# Mutating a nanobody against Ycf3

The target is photosystem I assembly protein Ycf3, from Paramecium: MKNSVIANALNTINQFEFELEYYDSANQINPEIADYYYVKADNLENMNRFEEALEYYDSAIQKNPEKADYFIGKGICKTKILSQYFIPIKKF

The starting nanobody, numbered sequentially along its chain: QVQLVESGGGLVQAEGSLRLSCLVSGDISDDSKMGWYRQAPGKQREFVARIIHHGLIIYADSVRGRFTISKDNSKKTLYLQMGSLQPEDTAVYYCRLYDLVIYWGQGTQVTVSS

In silico complex, binder last:
């Protein structure tokens, strides 16, 4: 029965990857729609691919620098990156 | 486990309005993300609206200004208020929740007649 938990996690990652391919196609047709870059960033972040997500947050900001939501999303993603690198270390 | 039940679909005339509801049952975290998707016949399921980080909202361009997503945490219900409906909005509408894994509802049919 632990296999069902693993299968659900793999299925979730596969769905986010499929959505990325869909949004890539939509971006090629409509490259000026900032929200497509933002939703790709969110999908990558959900898959723990934080550095890739930052690139797409930056793309969203480039396309529409007036939307504060993109900067907030980027900031949250950066804190998740830092949390991966700053695991507490016991004092000596 | 988590279950999602959509309701509120139906037949409506063009320019009409509908409100969809998605009732969430089960235990979900405060970090869960929710959204609405739709699938028209012969097409891929597509993004309609999402609520993400701290209540940030994203709409697909095709529905921006006509649809409003909202959530009532006390009722564990996600809403989609659909206005100025057009025949192109005809689809099965799905509620999606992401909380460690993706959950889908069964969908509710929306049919917009001209």
């Amino acid at each position: 029965m632990k296999n069902s938990v693993i299968a659900n996690a793999l299925n979730t990652i596969n769905q986010f990857e499929f959505e990325l391919e869909y949004y890539d196609s939509a971006n090629q047709i409509n490259p000026e729609i900032a929200d497509y870059y933002y939703v790709k960033a969110d999908n990558l972040e959900n898959m723990n691919r934080f550095e890739e997500a930052l690139e797409y947050y930056d793309s969203a900001i480039q396309k529409n620098p007036e939307k504060a939501d993109y900067f907030i999303g980027k900031g949250i993603c950066k804190t998740k990156i830092l949390s991966q690198y700053f695991i507490p270390i016991k004092k000596f | 486990q988590v279950q999602l039940v959509e309701s509120g679909g139906g037949l409506v005339q063009a320019e009409g309005s509908l409100r969809l509801s998605c009732l969430v049952s089960g235990d979900i975290s405060d970090d869960s993300k929710m959204g609405w998707y739709r699938q028209a016949p012969g097409k891929q399921r597509e993004f309609v609206a999402r609520i993400i980080h701290h209540g940030l909202i994203i709409y697909a361009d095709s529905v921006r200004g006509r649809f409003t997503i909202s959530k009532d945490n006390s009722k564990k219900t996600l809403y989609l208020q659909m206005g100025s409906l057009q025949p192109e909005d005809t689809a099965v509408y799905y509620c999606r929740l992401y909380d460690l894994v993706i959950y889908w509802g069964q969908g509710t049919q929306v049919t917009v007649s001209s």

Every structure and binding outcome here is a computer prediction, and none has been measured.

1. We begin with I58V in the nanobody's CDR2, where Ile58 rests against the target's Asp35 and Tyr38. The model suggests that the mutation raises affinity. Valine keeps those neighbours and adds Val39, while the binder's His53 gains the target's Gly73, so the smaller side chain may let the loop settle closer. This mutant becomes the parent sequence.

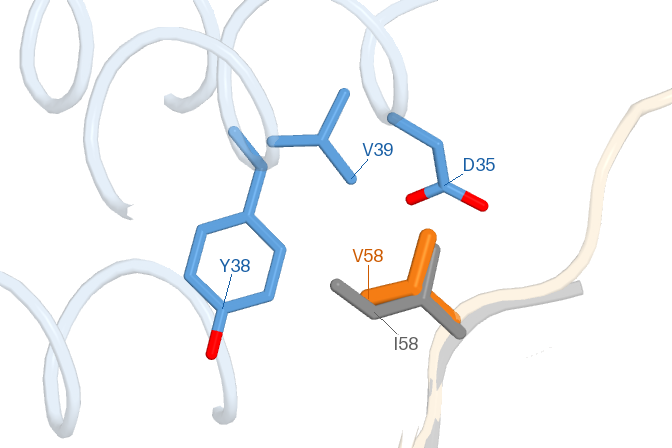
I58V beside target residues Asp35, Tyr38 and Val39, with the old side chain gray, the new one orange and the target's residues blue. Throughout, dashed lines are the polar contacts of just the one model drawn; only those that persist from model to model count as bonds in the text.

2. Next is R50N, also in CDR2. Arg50 forms a salt bridge with the target's Asp42 and hydrogen bonds with Tyr23 and Asn43. Predicted affinity stands below that of the parent sequence. Asparagine keeps only the Tyr23 bond, and the binder's Phe47, His53 and Val58 lose contacts too. It probably lacks the reach and charge needed here. Like any mutant that brings no gain, this one is set aside.

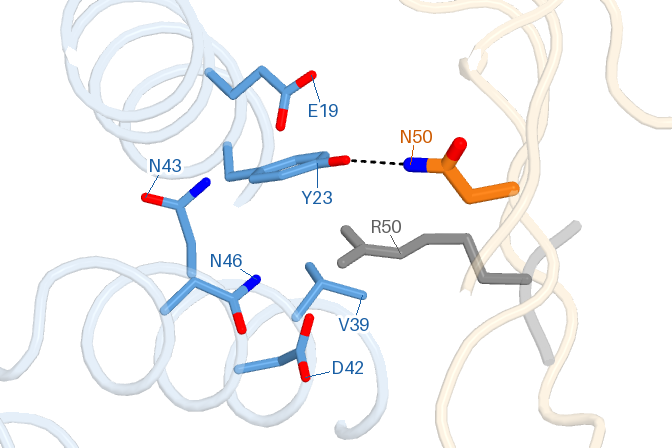
R50N with target residues including Tyr23, Asp42 and Asn43.

3. Y59R replaces a CDR2 tyrosine that only grazes the target's Asp35. The mutant is predicted to associate far less readily than the parent sequence, and the model cannot place it reliably. So light a contact does not explain this, though the tyrosine may support the nanobody's own structure.

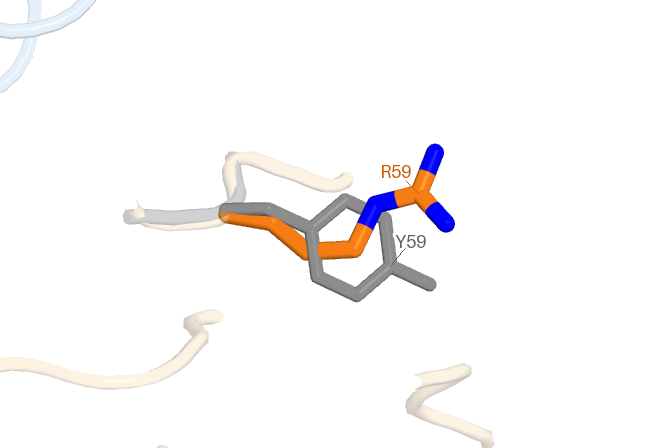
Y59R, laid onto the parent's pose, with no target residue near enough to draw.

4. Y98I takes us to CDR3. Tyr98 lies against the target's Thr12, Phe16 and Asn46, and hydrogen bonds to the Asn46 backbone. Should the binder carry this mutation, its affinity is expected to fall sharply. No dependable complex emerges. Isoleucine is hydrophobic, but it has neither the flat ring nor the hydroxyl, and either could matter.

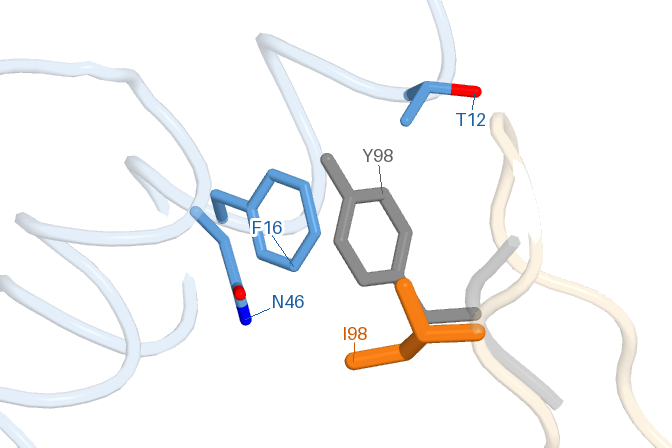
Y98I with the target's Thr12, Phe16 and Asn46.

5. Back in CDR2, I52M changes a residue that sits against the target's Tyr38 and Asp42. The mutation greatly weakens predicted affinity, leaving the binding mode uncertain. Methionine is also nonpolar, so the site may need isoleucine's compact, branched shape as well.

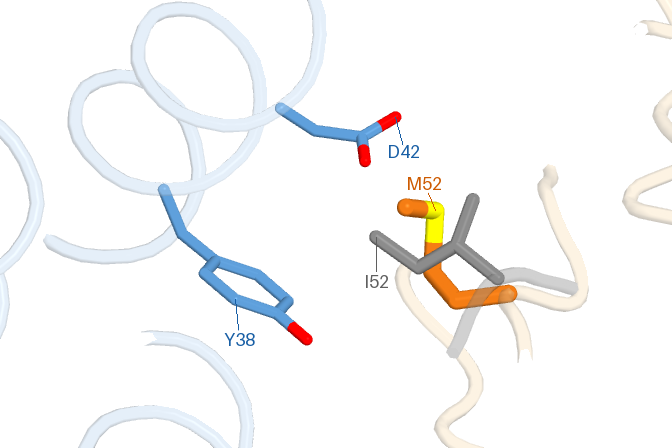
I52M, laid onto the parent's pose, beside the target's Tyr38 and Asp42.

6. R50K puts lysine in place of the arginine that links the target's Tyr23, Asp42 and Asn43. Built from the parent sequence, this mutant is predicted to be the weaker binder. Only the Tyr23 hydrogen bond survives, just as with asparagine. Positive charge alone seems insufficient, probably because arginine's broad guanidinium group can serve several partners at once.

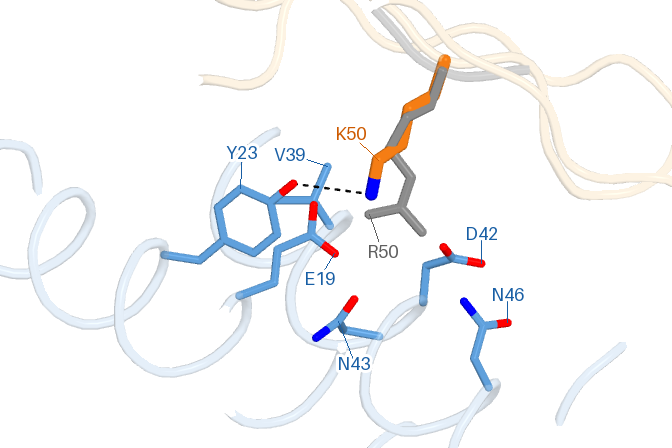
R50K with target residues including Tyr23, Asp42 and Asn43.

7. Now take I52N+I102Q. Ile52 touches the target's Tyr38 and Asp42, while Ile102, in CDR3, lies against Thr12, Gln15 and Phe16 and bonds to Thr12 through its own backbone. The model suggests that the pair leaves affinity far lower, and it finds no convincing arrangement. Both mutations put polar amides where hydrocarbon met the target, but we cannot divide the blame between them.

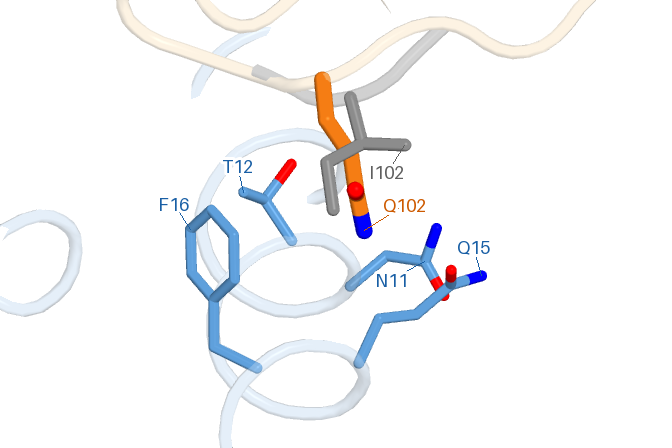
I102Q with the target's Asn11, Thr12, Gln15 and Phe16.

8. K33R is in CDR1. The binder's Lys33 makes salt bridges with the target's Asp42 and Glu45 and a hydrogen bond with Asn46, close to the like charge of Lys80. Computed affinity stands far below that of the parent sequence, with no trustworthy placement. The charge is unchanged, so perhaps the bulkier tip fits poorly or comes too near Lys80.

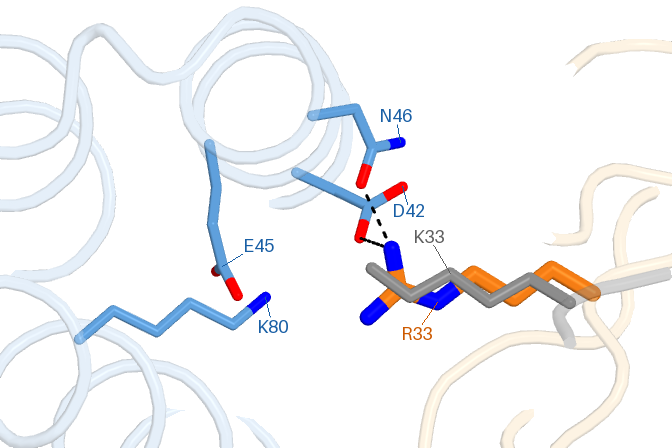
K33R with the target's Asp42, Glu45, Asn46 and Lys80.

9. H53N alters a CDR2 histidine that hydrogen bonds to the target's Tyr38, Glu45 and Tyr57 and nestles against Gly73 and Ile76. In the prediction, this mutant associates far less readily than the parent sequence. Its position on the target is unresolved. Asparagine can form hydrogen bonds too, but probably cannot span these partners or fill the space as the ring does.

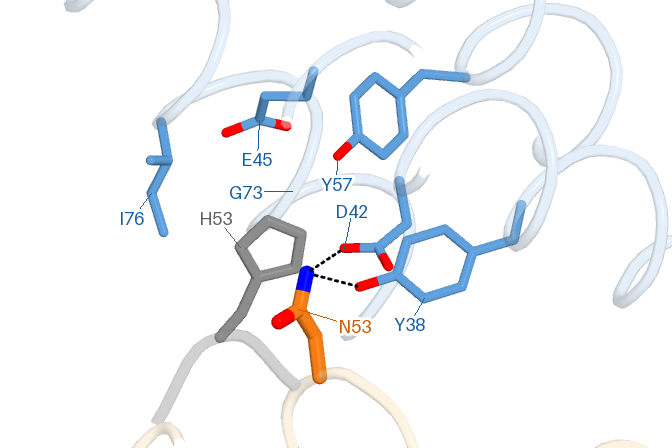
H53N with target residues including Tyr38, Glu45, Tyr57 and Ile76.

10. L56S+V101I changes CDR2 and CDR3 together. Leu56 touches the target's Asp69 and Ile72, and Val101 touches Asn8. With both mutations, affinity is expected to rise. Ser56 gives up Ile72 but hydrogen bonds to Tyr38 and Asp69, Ile101 stays against Asn8, and the binder's Asp61 gains a backbone hydrogen bond with the target's Tyr36. A hydroxyl plausibly suits these polar neighbours better than leucine does, although neither mutation is tested alone. Both enter the parent sequence.

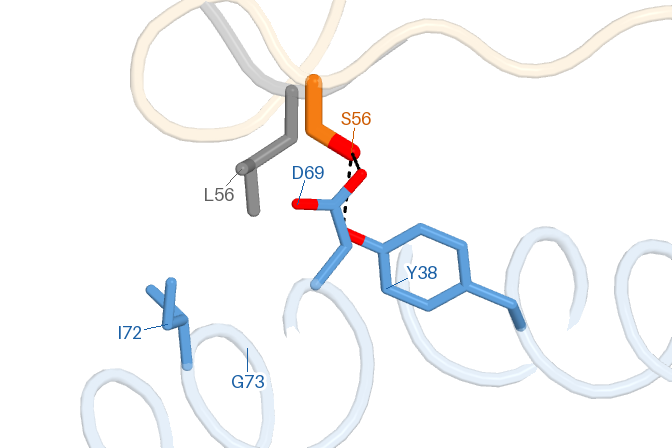
L56S with the target's Tyr38, Asp69, Ile72 and Gly73.

11. S56D replaces that serine, with its hydrogen bonds to the target's Tyr38 and Asp69. The mutation severely weakens predicted affinity, and the model settles on no credible complex. Repulsion from Asp69 is the likely cause, since uncharged leucine and serine are both accommodated here.

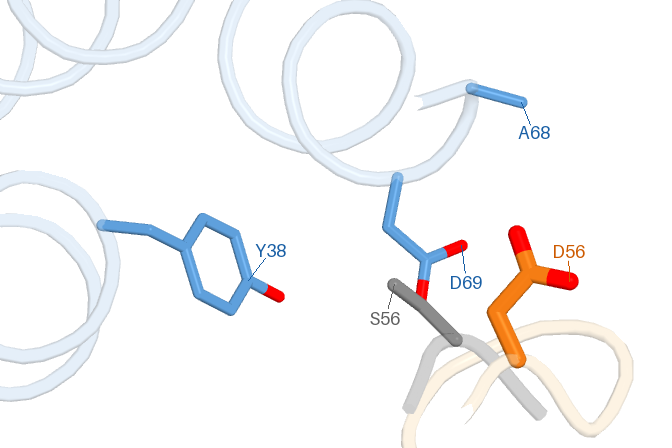
S56D with the target's Tyr38, Ala68 and Asp69.

12. Y98R returns to the tyrosine lying against the target's Thr12, Phe16 and Asn46. Compared with the parent sequence, this mutant is modelled as much the weaker binder, and its docking is uncertain. Arginine offers length and hydrogen bond donors, yet fares poorly, as isoleucine does. That points to a need for the aromatic ring, perhaps together with its hydroxyl.

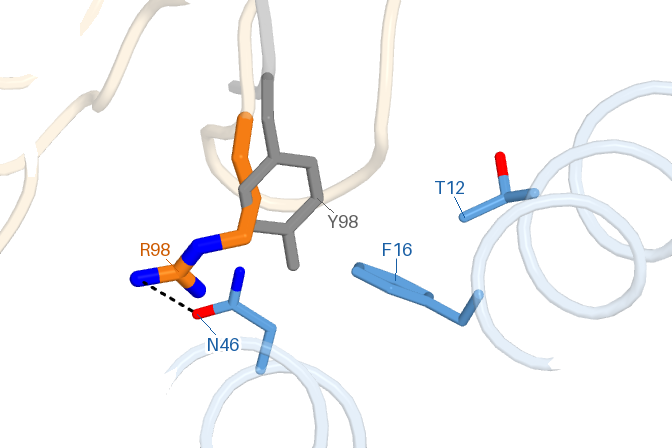
Y98R with the target's Thr12, Phe16 and Asn46.

13. L100G removes a CDR3 side chain that only brushes the target's Thr12. The model suggests that this leaves affinity higher than before. Glycine is just as marginal a contact, so the interface offers no explanation, though a freer backbone might help the loop position its other residues. Gly100 joins the parent sequence.

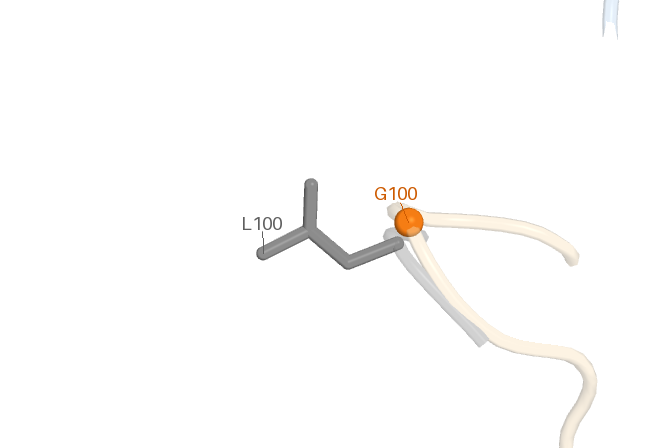
L100G, with no target residue near enough to draw.

14. H54F+I57K changes the fringe of CDR2, where His54 skims the target's Ile72 and Ile57 skims Lys67. Predicted affinity stands about level with that of the parent sequence. Phe54 now leans on Ile72 and Ile76, and the backbone of Lys57 hydrogen bonds to Lys67. Either these contacts add little or the mutations offset each other. The parent sequence stays as it is.

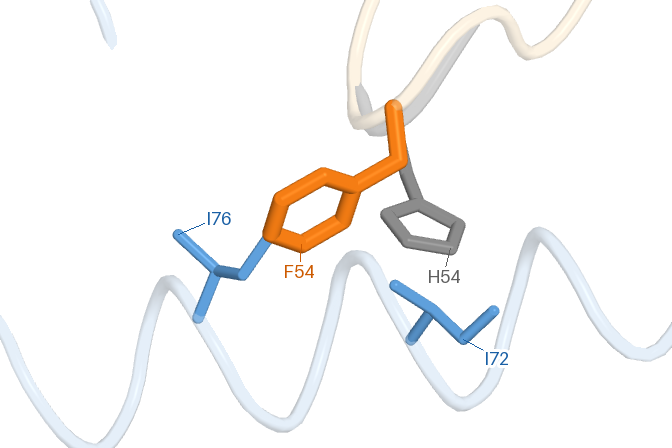
H54F with the target's Ile72 and Ile76.

15. Here is I57K alone, replacing the isoleucine that just reaches the target's Lys67. This mutant is predicted to associate about as readily as the parent sequence. The lysine hardly meets Lys67, and the backbone bond seen in the double mutant is absent. The side chain probably contributes little to the interface, and the mutation is not kept.

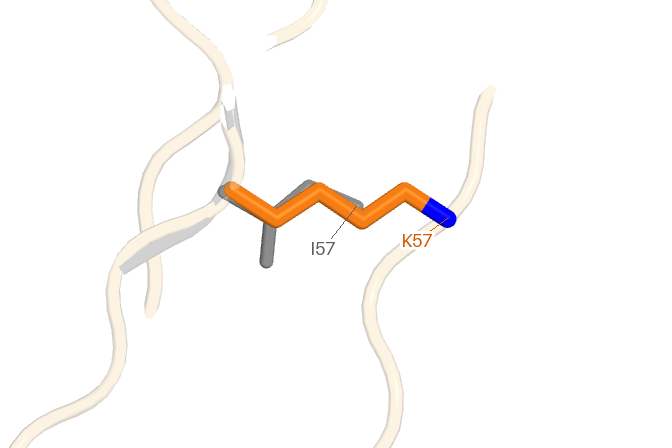
I57K, with no target residue near enough to draw.

16. H54F alone replaces the histidine at the edge of the target's Ile72. Should the binder carry it, affinity is expected to hold roughly steady. Phenylalanine again covers Ile72 and Ile76, a reasonable hydrophobic match that brings no evident gain. The double mutant therefore seems to combine two neutral changes, and we keep His54.

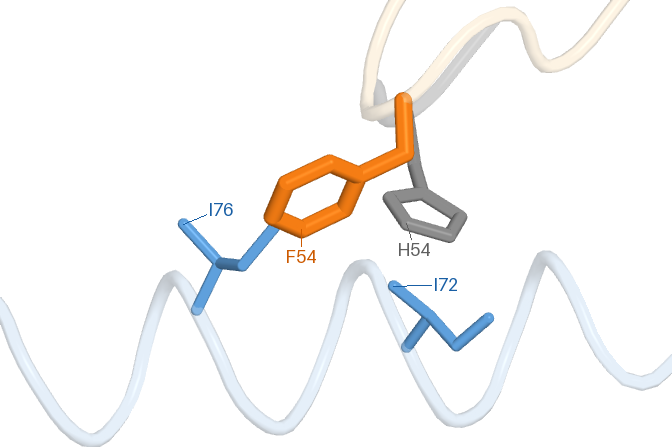
H54F as a single mutation, beside the target's Ile72 and Ile76.

17. Y98S puts a small side chain in place of the ring that meets the target's Thr12, Phe16 and Asn46. This greatly weakens predicted affinity. Serine scarcely reaches Phe16 and Asn46 and loses the bond to the Asn46 backbone, while a new bond from the binder's His53 to the target's Asp42 does not compensate. Taken with isoleucine and arginine, this suggests that the hydroxyl needs a ring to fill the site and hold it in place.

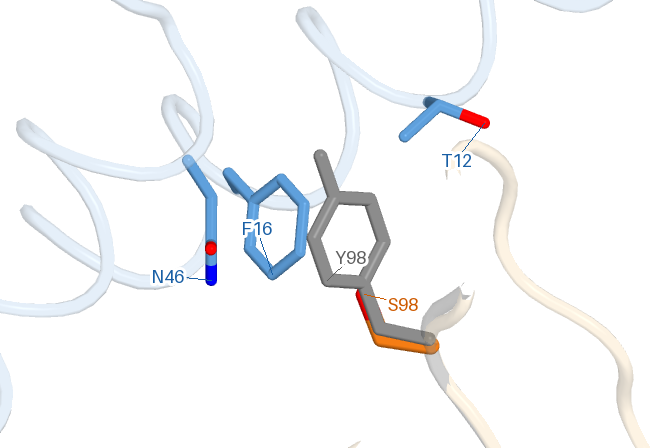
Y98S with the target's Thr12, Phe16 and Asn46.

18. Next comes R50H+I101L. In the current parent sequence, Arg50 pairs with the target's Glu19 and Asp42, hydrogen bonds to Tyr23 and Asn43, and touches Val39, while Ile101 meets Asn8. The mutant is predicted to be the weaker binder by far. Leu101 retains Asn8, but His50 keeps only a faint touch on Tyr23. Elsewhere His53 gains a bond to the target's Asp42, while Phe47 loses Tyr36 and Asp61 loses Ile33 and Tyr36. The other mutants at position 50 make losing arginine the likelier cause, although this pair does not isolate it.

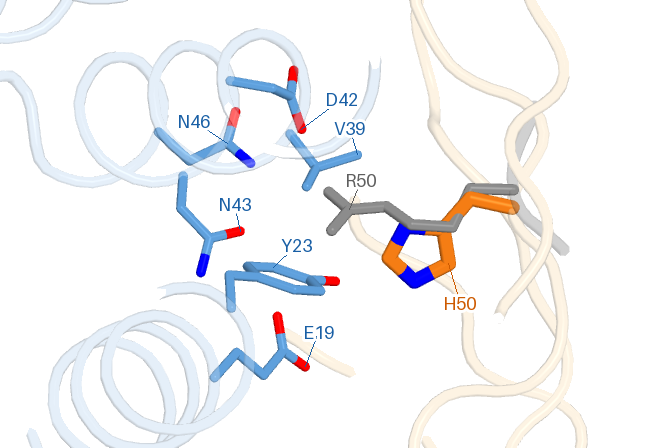
R50H with target residues including Glu19, Tyr23, Asp42 and Asn43.

19. R96S changes the CDR3 arginine that forms a salt bridge with the target's Glu19. The model suggests that it leaves affinity far lower than before. Serine makes no lasting contact. Although the binder's Trp104 settles against the target's Gln15, its Glu46, Phe47 and Arg50 lose Tyr22, Tyr36 and Val39, respectively. The salt bridge probably steadies this whole side of the interface.

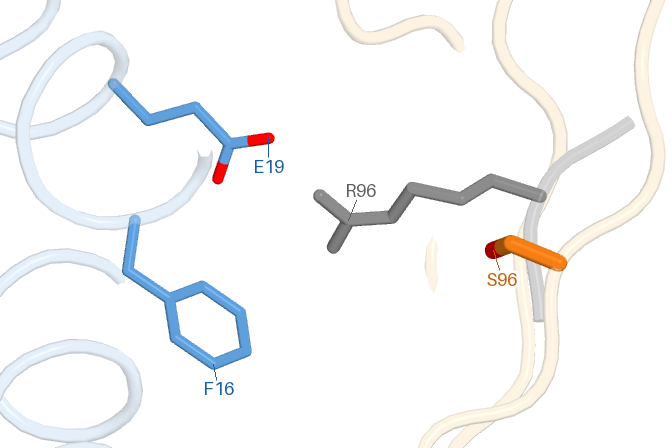
R96S with the target's Phe16 and Glu19.

The best design overall carries L56S+I58V+L100G+V101I. It is predicted to bind far better than the starting nanobody, and the model is confident of its interface.

Its sequence is: QVQLVESGGGLVQAEGSLRLSCLVSGDISDDSKMGWYRQAPGKQREFVARIIHHGSIVYADSVRGRFTISKDNSKKTLYLQMGSLQPEDTAVYYCRLYDGIIYWGQGTQVTVSS

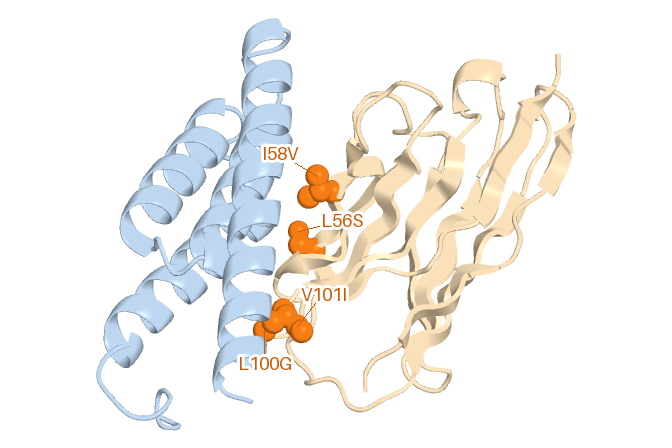
The whole final complex, with the target pale blue, the binder pale orange and the side chains that differ from the start as orange spheres.

So what does this largely helical site want from a binder? The predictions favor specific positive side chains facing its acidic residues: Arg50 at the target's Glu19 and Asp42, Arg96 at Glu19, and Lys33 at Asp42. Shape seems to matter along with charge, since lysine does not stand in at binder position 50, nor arginine at 33.

They also favor rings that combine close fit with hydrogen bonding, namely Tyr98 against the target's Phe16 and Asn46, and His53 among Glu45, Tyr57 and Ile76. Around the target's Tyr38, they prefer branched Ile52, the smaller Val58 and an uncharged residue at binder position 56. Serine there looks useful, though its gain comes paired with Ile101. The binder's Ile102 covers the target's Thr12, Gln15 and Phe16, but is never tested alone.

At the margins of the binder, the predictions favor Gly100 and keeping Tyr59, for reasons the contacts do not reveal, and are indifferent to Phe54 and Lys57. Above all, they argue against a negative charge beside the target's Asp69, against giving up Arg50 or Arg96, and against taking the rings away from binder positions 53 and 98.